Client: My target is a dynein light chain from rosids: MSGGRRRSFCGTHVDLGDVFAINGVKVVSADMPPFMQIHAVDCARKTFDSMEKFTSKTLALTLKKEFDGVYGPAWHCIVGTSFGSFVTHSVGGFLYFSMDQKLYILLFKTTVQKAD

The starting antibody Fv is: VH: EVQLVESGGGLVQPDGSLRLSCAVSGYSIERFALWNWIRQAPGKGLEWVASVYNPIGASYNPSVKGRITISRDDSKNTFYLQMNSLRAEDTAVYYCARIRPGMYSAAMAVWGQGTLVTVSS VL: DIQLTQSPSSLSASVGDRVTITCRASQSISDNYGSSLNWYQQKPGKAPKLLIYAASSLQSGVPSRFSGSGSGTDFTLTISSLQPEDFATYYCQQDEVLLITFGQGTKVEIK

A model of the two together, with the target as the first chain:
Amino acid sequence: MSGGRRRSFCGTHVDLGDVFAINGVKVVSADMPPFMQIHAVDCARKTFDSMEKFTSKTLALTLKKEFDGVYGPAWHCIVGTSFGSFVTHSVGGFLYFSMDQKLYILLFKTTVQKAD
Amino acid sequence: EVQLVESGGGLVQPDGSLRLSCAVSGYSIERFALWNWIRQAPGKGLEWVASVYNPIGASYNPSVKGRITISRDDSKNTFYLQMNSLRAEDTAVYYCARIRPGMYSAAMAVWGQGTLVTVSS
Amino acid sequence: DIQLTQSPSSLSASVGDRVTITCRASQSISDNYGSSLNWYQQKPGKAPKLLIYAASSLQSGVPSRFSGSGSGTDFTLTISSLQPEDFATYYCQQDEVLLITFGQGTKVEIK
């Protein structure tokens, strides 16, 4: 057992770290409301576990479509095991996390202005 | 249209058990949402009991810890509240509720009609 | 845990009156993304009905005489011109990452 403060999970308070760990997820960086982070993680986990043959394209598309539909466009998603990235994103619209210590998922929102 | 219907309420003796059901129609409970049980004792205010969003993601009011379990059965599009070791203070109308889509927080936009649980003294 | 205290516990008012109900949180519930404070109306024998979400956003189908305001720890529900159908009990509600609490309620009665 590691040193330091022992986490007590008494009662009903839910620690985000525990929710992510149960899903095999580690959040690397976030600018996103906690409930939306749980949503993205749940969607990623369910989508990955339901695939007979994994493709990063299918996972990215599913996450993007879910977030566009629920929270409005424009969401973007990148999935891979190794990539560099640098993006500009809307406030509250950025999540970068790993799943199963292997797969990295970048989900972010940009502002869309209607062209006339 | 999303509808929630509670069932399973009734009279139960102290230290007894009861399982409430919330049948969902018009929305798959497999879709991400927060599924809630809220109770209201006679003449009292609203009290949150428990929430679930996936099979292992649940949270509970401290007042019911260890006695109450929320669960779901996706094949029946139904979620449940298992109540054990019931006490007089558990007497209430129990509502099920779902959050508003697109919320980052738990604003409950859809409610069932409620089911009464009475724990005899 | 965050506690919500409503004021007043009850009030009497006449049709046409402006009614103000307050909700005070024991600690700030506002952040960079907004305030997760919601308002409900409940009539006897009925389930609660969502009126206001995210402190100030009006739920679909709710009359525009209802409005919400506030941030931090202090929030207000206002009924600009009370109607006969508005006599009910009103609750505020917040959550903190799946930990939900309600205010104790405010009963609005006909004078």

How does it sit?

Consultant: Every structure and binding effect here is inferred by computation, not observed. Numbering runs sequentially along each chain. HC and LC mark the antibody's heavy and light chains; unmarked residues are the target's.

HC Phe32, in CDR-H1, lies against helical Phe35, Ile38, His39 and Asp42. HC Leu34, HC Ile99 and LC Leu98 also surround Phe35. In CDR-H2, HC Tyr53 meets Ile38 and HC Asn54 hydrogen-bonds to Asp42. HC Arg31 forms a salt bridge with Glu66, while LC Tyr33, in CDR-L1, hydrogen-bonds to Asp31 and the Met32 backbone. This design is our initial reference.

Client: What does HC p.Asn54Lys + HC p.Ile99Phe + LC p.Tyr33Leu do?

Consultant: Predicted binding is greatly reduced. Leucine cannot make LC Tyr33's hydrogen bonds, and the other replacements alter partners of Asp42 and Phe35. The mutant has no reliable modelled placement, so its new contacts are unknown.

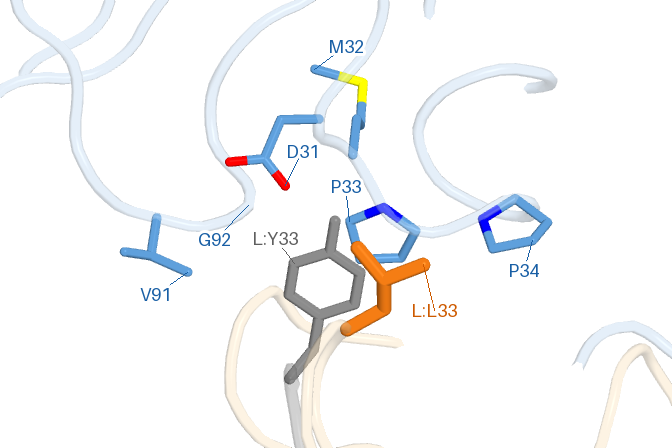
LC p.Tyr33Leu near target Asp31, Met32 and Pro33, with the old side chain gray, the new one orange and target residues blue. In every panel, a dashed line is a polar contact in that particular model; the discussion ignores those that don't recur across predictions.

Client: And HC p.Met103Ile + HC p.Ser105Gly?

Consultant: The predicted effect is positive, making this the reference. HC Met103 only brushes Phe35 and Tyr71, and neither new CDR-H3 residue contacts the target consistently. Contacts don't explain the gain; glycine may let the loop bend more comfortably.

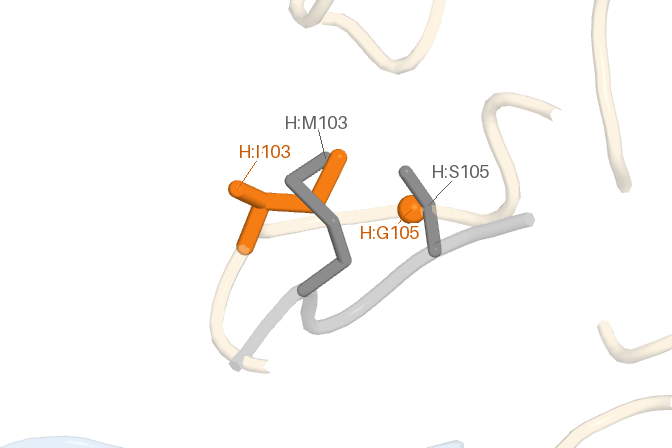
HC p.Met103Ile + HC p.Ser105Gly, with no target residue near enough to draw.

Client: What about HC p.Pro101Val + LC p.Asn32Lys?

Consultant: The modelled interaction gets weaker. Valine in CDR-H3 meets Val70 more fully than proline, and lysine in CDR-L1 gains a salt bridge to Asp31, though framework HC Pro62 leaves Thr12. Losing proline's backbone restraint might outweigh those gains.

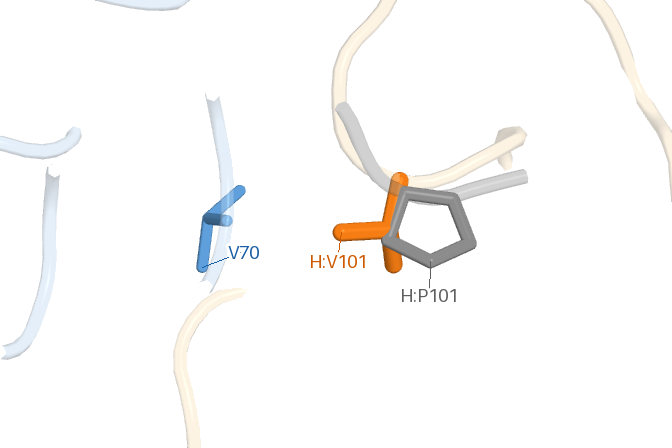
HC p.Pro101Val beside target Val70.

Client: How does HC p.Ile56Val + HC p.Ile99Leu + LC p.Ser36Asn fare?

Consultant: Predicted binding is essentially unchanged, so the reference stays. HC Val56 rests against Arg7, which isoleucine only grazes, HC Leu99 retains Phe35, and LC position 36 stays out of contact. The antibody shifts, and new CDR-H2 backbone bonds to Phe9 may offset HC Leu34 leaving Phe35.

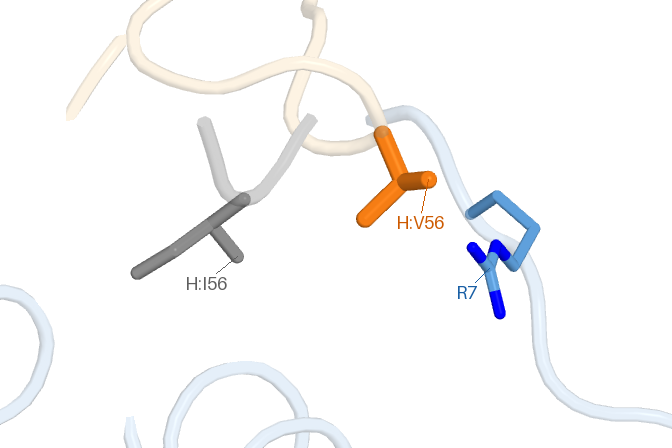
HC p.Ile56Val near target Arg7, with the old binder overlaid on the new pose.

Client: And HC p.Glu30Ser + HC p.Ile56Val + HC p.Pro101Val?

Consultant: This mutant is predicted to bind more weakly. Serine keeps the backbone hydrogen bond to Lys46, and HC Val56 skims Ile22. HC Val101 meets Phe35 while HC Ile99 loses it and HC Tyr104 leaves Pro33, suggesting a less favorable seating of CDR-H3.

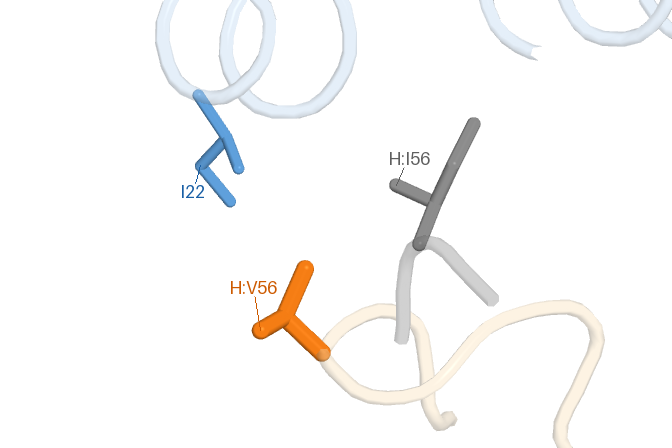
HC p.Ile56Val near target Ile22, with the old binder overlaid on the new pose.

Client: What happens with HC p.Pro55Ser + HC p.Ile56Val + HC p.Ala109Asp?

Consultant: Predicted binding is improved, and this becomes the reference. HC Val56 nestles against Ile22, HC Ser59 gains Val14, and HC Pro101 engages His39 and Val70. The new serine and aspartate make no lasting contact but may adjust their loops. Valine alone cannot take the credit, since earlier mutants carrying it show no gain.

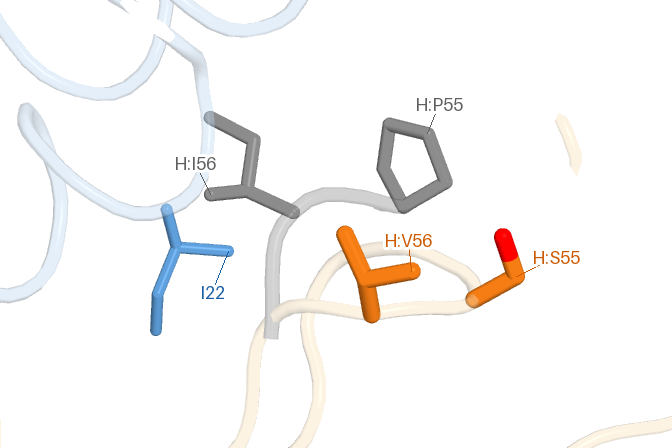
HC p.Ile56Val + HC p.Pro55Ser near target Ile22, with the old binder overlaid on the new pose.

Client: And HC p.Leu34Pro + HC p.Val56Ile + HC p.Tyr104Gln?

Consultant: The predicted effect is neutral, leaving the reference in place. Proline retains Phe35 and glutamine retains Pro33. In a shifted pose, HC Ile56 trades Ile22 for Asn23, Ile38, Val41 and Asp42, while HC Pro101 loses His39 and Val70. These exchanges apparently balance.

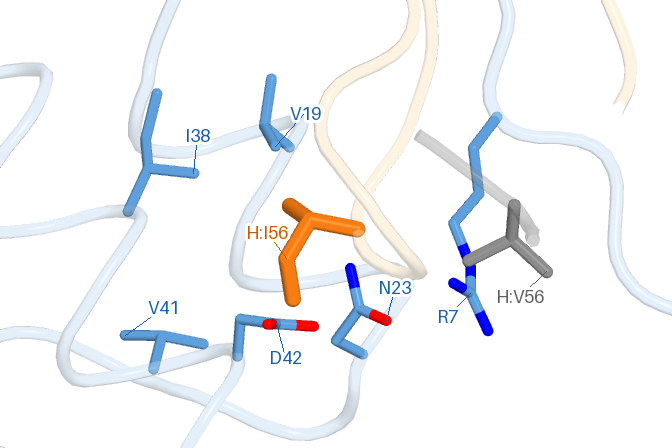
HC p.Val56Ile near target Asn23, Ile38, Val41 and Asp42, with the old binder overlaid on the new pose.

Client: What about HC p.Glu30Ser + HC p.Pro101Val?

Consultant: Predicted binding is weaker. The backbone bond to Lys46 survives, but HC Val101 exchanges His39 and Val70 for Tyr71. Both HC Phe32 and HC Ile99 lose Phe35, and its new partners, HC Ala106 and LC Asp95, probably cover an aromatic ring less well.

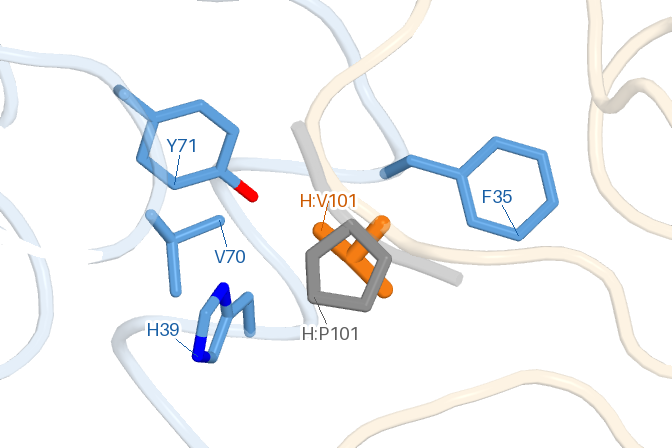
HC p.Pro101Val with target Phe35, His39, Val70 and Tyr71.

Client: And HC p.Glu30Asp + LC p.Tyr33Ala + LC p.Leu99His?

Consultant: The predicted effect is negative. Aspartate adds a salt bridge to Lys46, and histidine in CDR-L3 keeps contact with His13. Alanine, however, only brushes Pro33, giving up tyrosine's hydrogen bonds and its cover of Met32 and Gly92, plausibly the larger change.

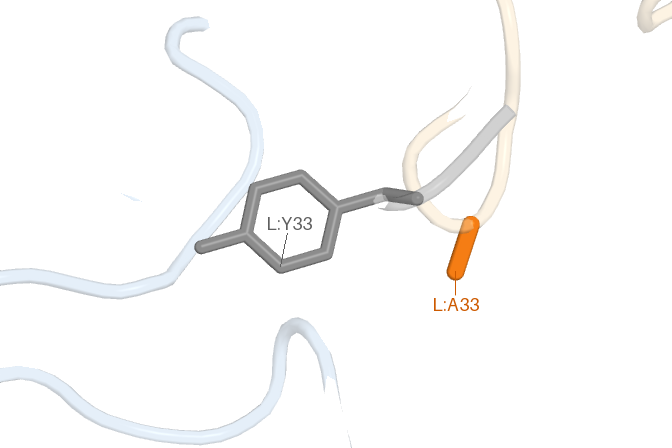
LC p.Tyr33Ala with the old binder overlaid on the new pose and no target residue near enough to draw.

Client: How about HC p.Tyr53Ile + HC p.Gly102Trp + LC p.Leu98Ala?

Consultant: Here the modelled interaction weakens. HC Tyr53 lies against Val19 and Ile38, and LC Leu98 against Ile38; their smaller replacements only graze the target, probably leaving this hydrophobic patch underfilled. Tryptophan finds no stable partner where glycine skims Val70 and Tyr71.

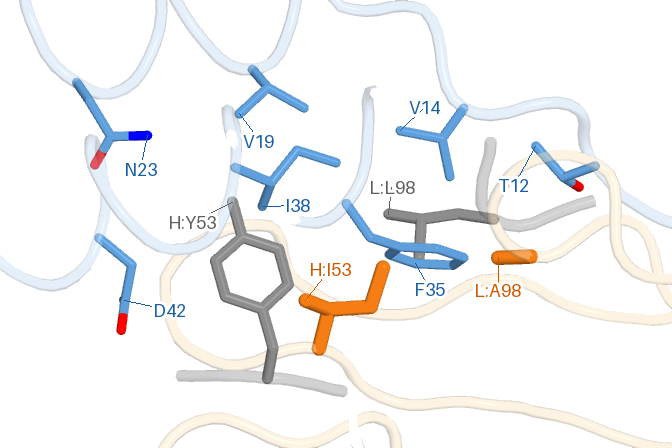
HC p.Tyr53Ile + LC p.Leu98Ala near target Val14, Val19, Phe35 and Ile38.

Client: What does HC p.Phe32Tyr + HC p.Val56Ile do?

Consultant: It is predicted to bind much more weakly. HC Tyr32 keeps His39 but loses Phe35, Ile38 and Asp42, while HC Ile56 moves from Ile22 toward Val19 and Ile38. That isoleucine also appears in a neutral mutant, so I suspect the added hydroxyl fits poorly against the helix.

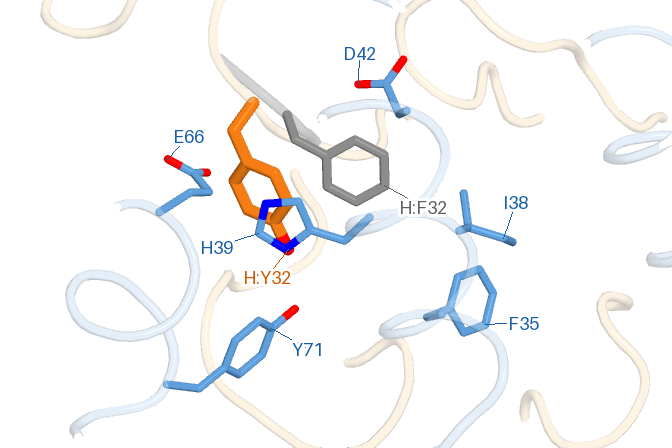
HC p.Phe32Tyr with target Phe35, Ile38, His39 and Asp42.

Client: And LC p.Tyr33Leu + LC p.Leu99Asn?

Consultant: Predicted binding is sharply reduced. Leucine only grazes Pro33 and Pro34, without tyrosine's bonds to Asp31 and Met32, and asparagine loses His13. The light chain seems to give up both footholds, though their costs cannot be separated.

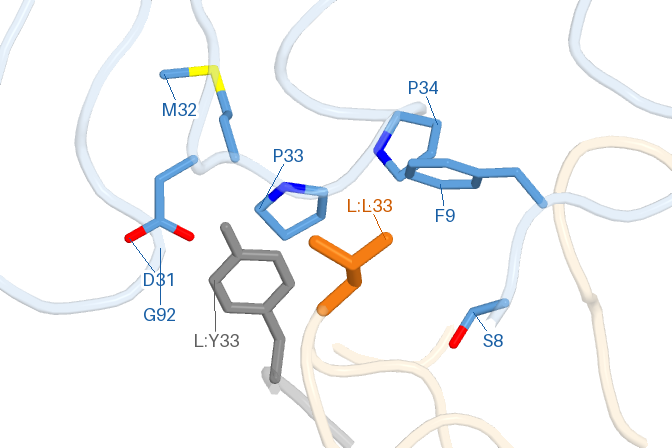
LC p.Tyr33Leu near target Asp31, Met32, Pro33 and Pro34.

Client: What about HC p.Glu30Ser + HC p.Ala33Ser + LC p.Val97Ser?

Consultant: The modelled interaction gets weaker. HC Ser30 keeps the Lys46 backbone bond and HC position 33 remains out of contact. In CDR-L3, serine abandons valine's hydrophobic partners, Leu16 and Pro34, and merely brushes Phe35. That may unsettle the pose, in which HC Phe32 and HC Ile99 leave Phe35.

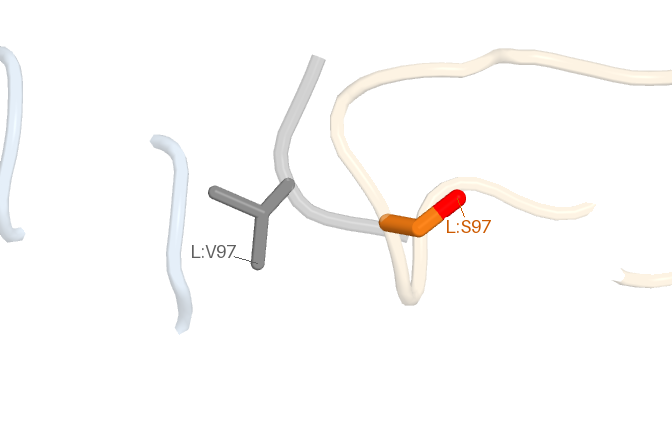
LC p.Val97Ser with the old binder overlaid on the new pose and no target residue near enough to draw.

Client: And HC p.Phe32Tyr + HC p.Tyr53Phe?

Consultant: The predicted effect is strongly negative. HC Tyr32 hydrogen-bonds to the Phe35 backbone, but again keeps only His39 of phenylalanine's nonpolar contacts. HC Phe53 swaps Val19 and Ile38 for Val14. The new bond appears to be poor compensation for uncovering Ile38.

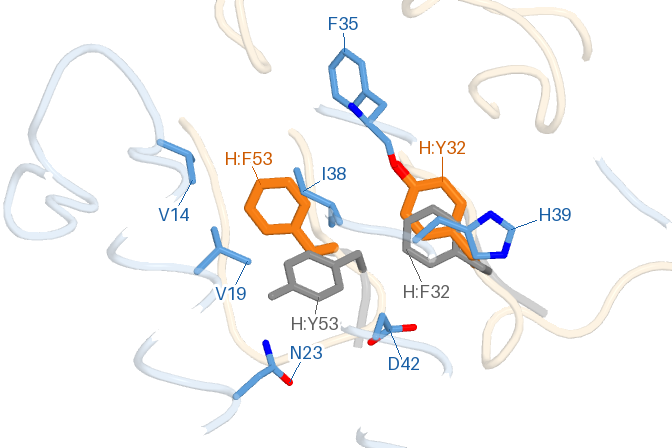
HC p.Phe32Tyr + HC p.Tyr53Phe near target Val14, Phe35, Ile38 and His39.

Client: How does HC p.Tyr53Thr + HC p.Ser59Ile + HC p.Pro101Asn fare?

Consultant: Predicted binding is reduced. Threonine loses Val19 and Ile38, and HC Ile59 only skims Val14, which serine contacts. Asparagine leaves Val70 but hydrogen-bonds to His39, Tyr71 and the Phe35 backbone. Polar groups must shed water to form such bonds, so they may not repay the lost hydrophobic contact.

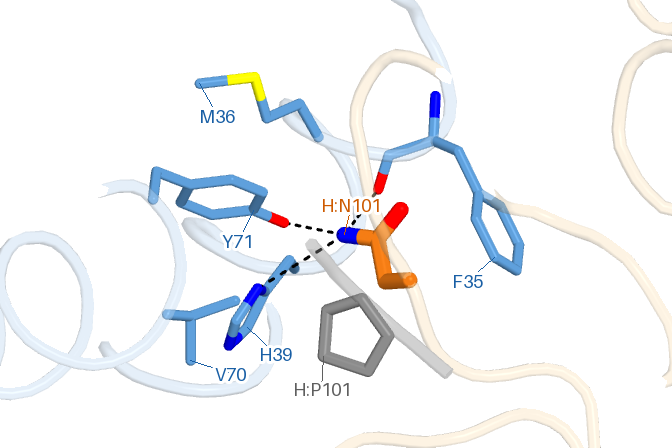
HC p.Pro101Asn with target Phe35, His39, Val70 and Tyr71.

Client: And HC p.Tyr53Arg + HC p.Ile99Leu + LC p.Gln27Met?

Consultant: Predicted binding is far weaker. Arginine only grazes tyrosine's partners, Val19 and Ile38. HC Leu99 retains Phe35, as in the earlier neutral mutant, and LC position 27 stays out of contact. A charge beside that hydrophobic patch is the likeliest cause.

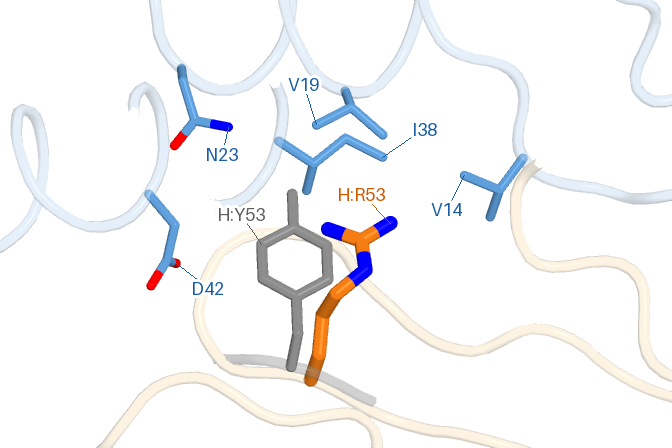
HC p.Tyr53Arg near target Val14, Val19 and Ile38.

Client: Which design comes out best overall?

Consultant: The one carrying HC p.Pro55Ser + HC p.Ile56Val + HC p.Met103Ile + HC p.Ser105Gly + HC p.Ala109Asp. It is predicted to bind more tightly than the start, with moderate confidence in the modelled interface.

Its sequence is: VH: EVQLVESGGGLVQPDGSLRLSCAVSGYSIERFALWNWIRQAPGKGLEWVASVYNSVGASYNPSVKGRITISRDDSKNTFYLQMNSLRAEDTAVYYCARIRPGIYGAAMDVWGQGTLVTVSS VL: DIQLTQSPSSLSASVGDRVTITCRASQSISDNYGSSLNWYQQKPGKAPKLLIYAASSLQSGVPSRFSGSGSGTDFTLTISSLQPEDFATYYCQQDEVLLITFGQGTKVEIK

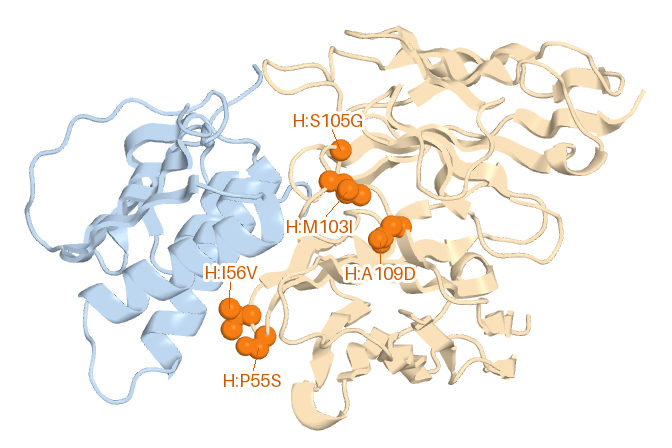
The final complex, with the target pale blue, the binder pale orange and side chains differing from the start as orange spheres.

Client: So what does this target want from a binder?

Consultant: The predictions favor hydrophobic cover around Phe35 and Ile38: phenylalanine at HC 32, tyrosine at HC 53, and aliphatic side chains at HC 99 and LC 98. They favor LC Tyr33, whose ring and hydrogen bonds suit the stretch from Asp31 to Pro33, nonpolar LC Val97 beside Leu16 and Pro34, and HC Pro101 against His39 and Val70. HC Arg31 and HC Asn54 supply polar partners for Glu66 and Asp42.

Both predicted gains preserve these residues and alter heavy-chain loop positions with little initial contact. Because replacements come in groups, each individual preference remains an inference. The predictions argue against a hydroxyl on HC Phe32, smaller or charged residues at HC 53, removing LC Tyr33's ring, and adding salt bridges or hydrogen bonds at the expense of the hydrophobic fit.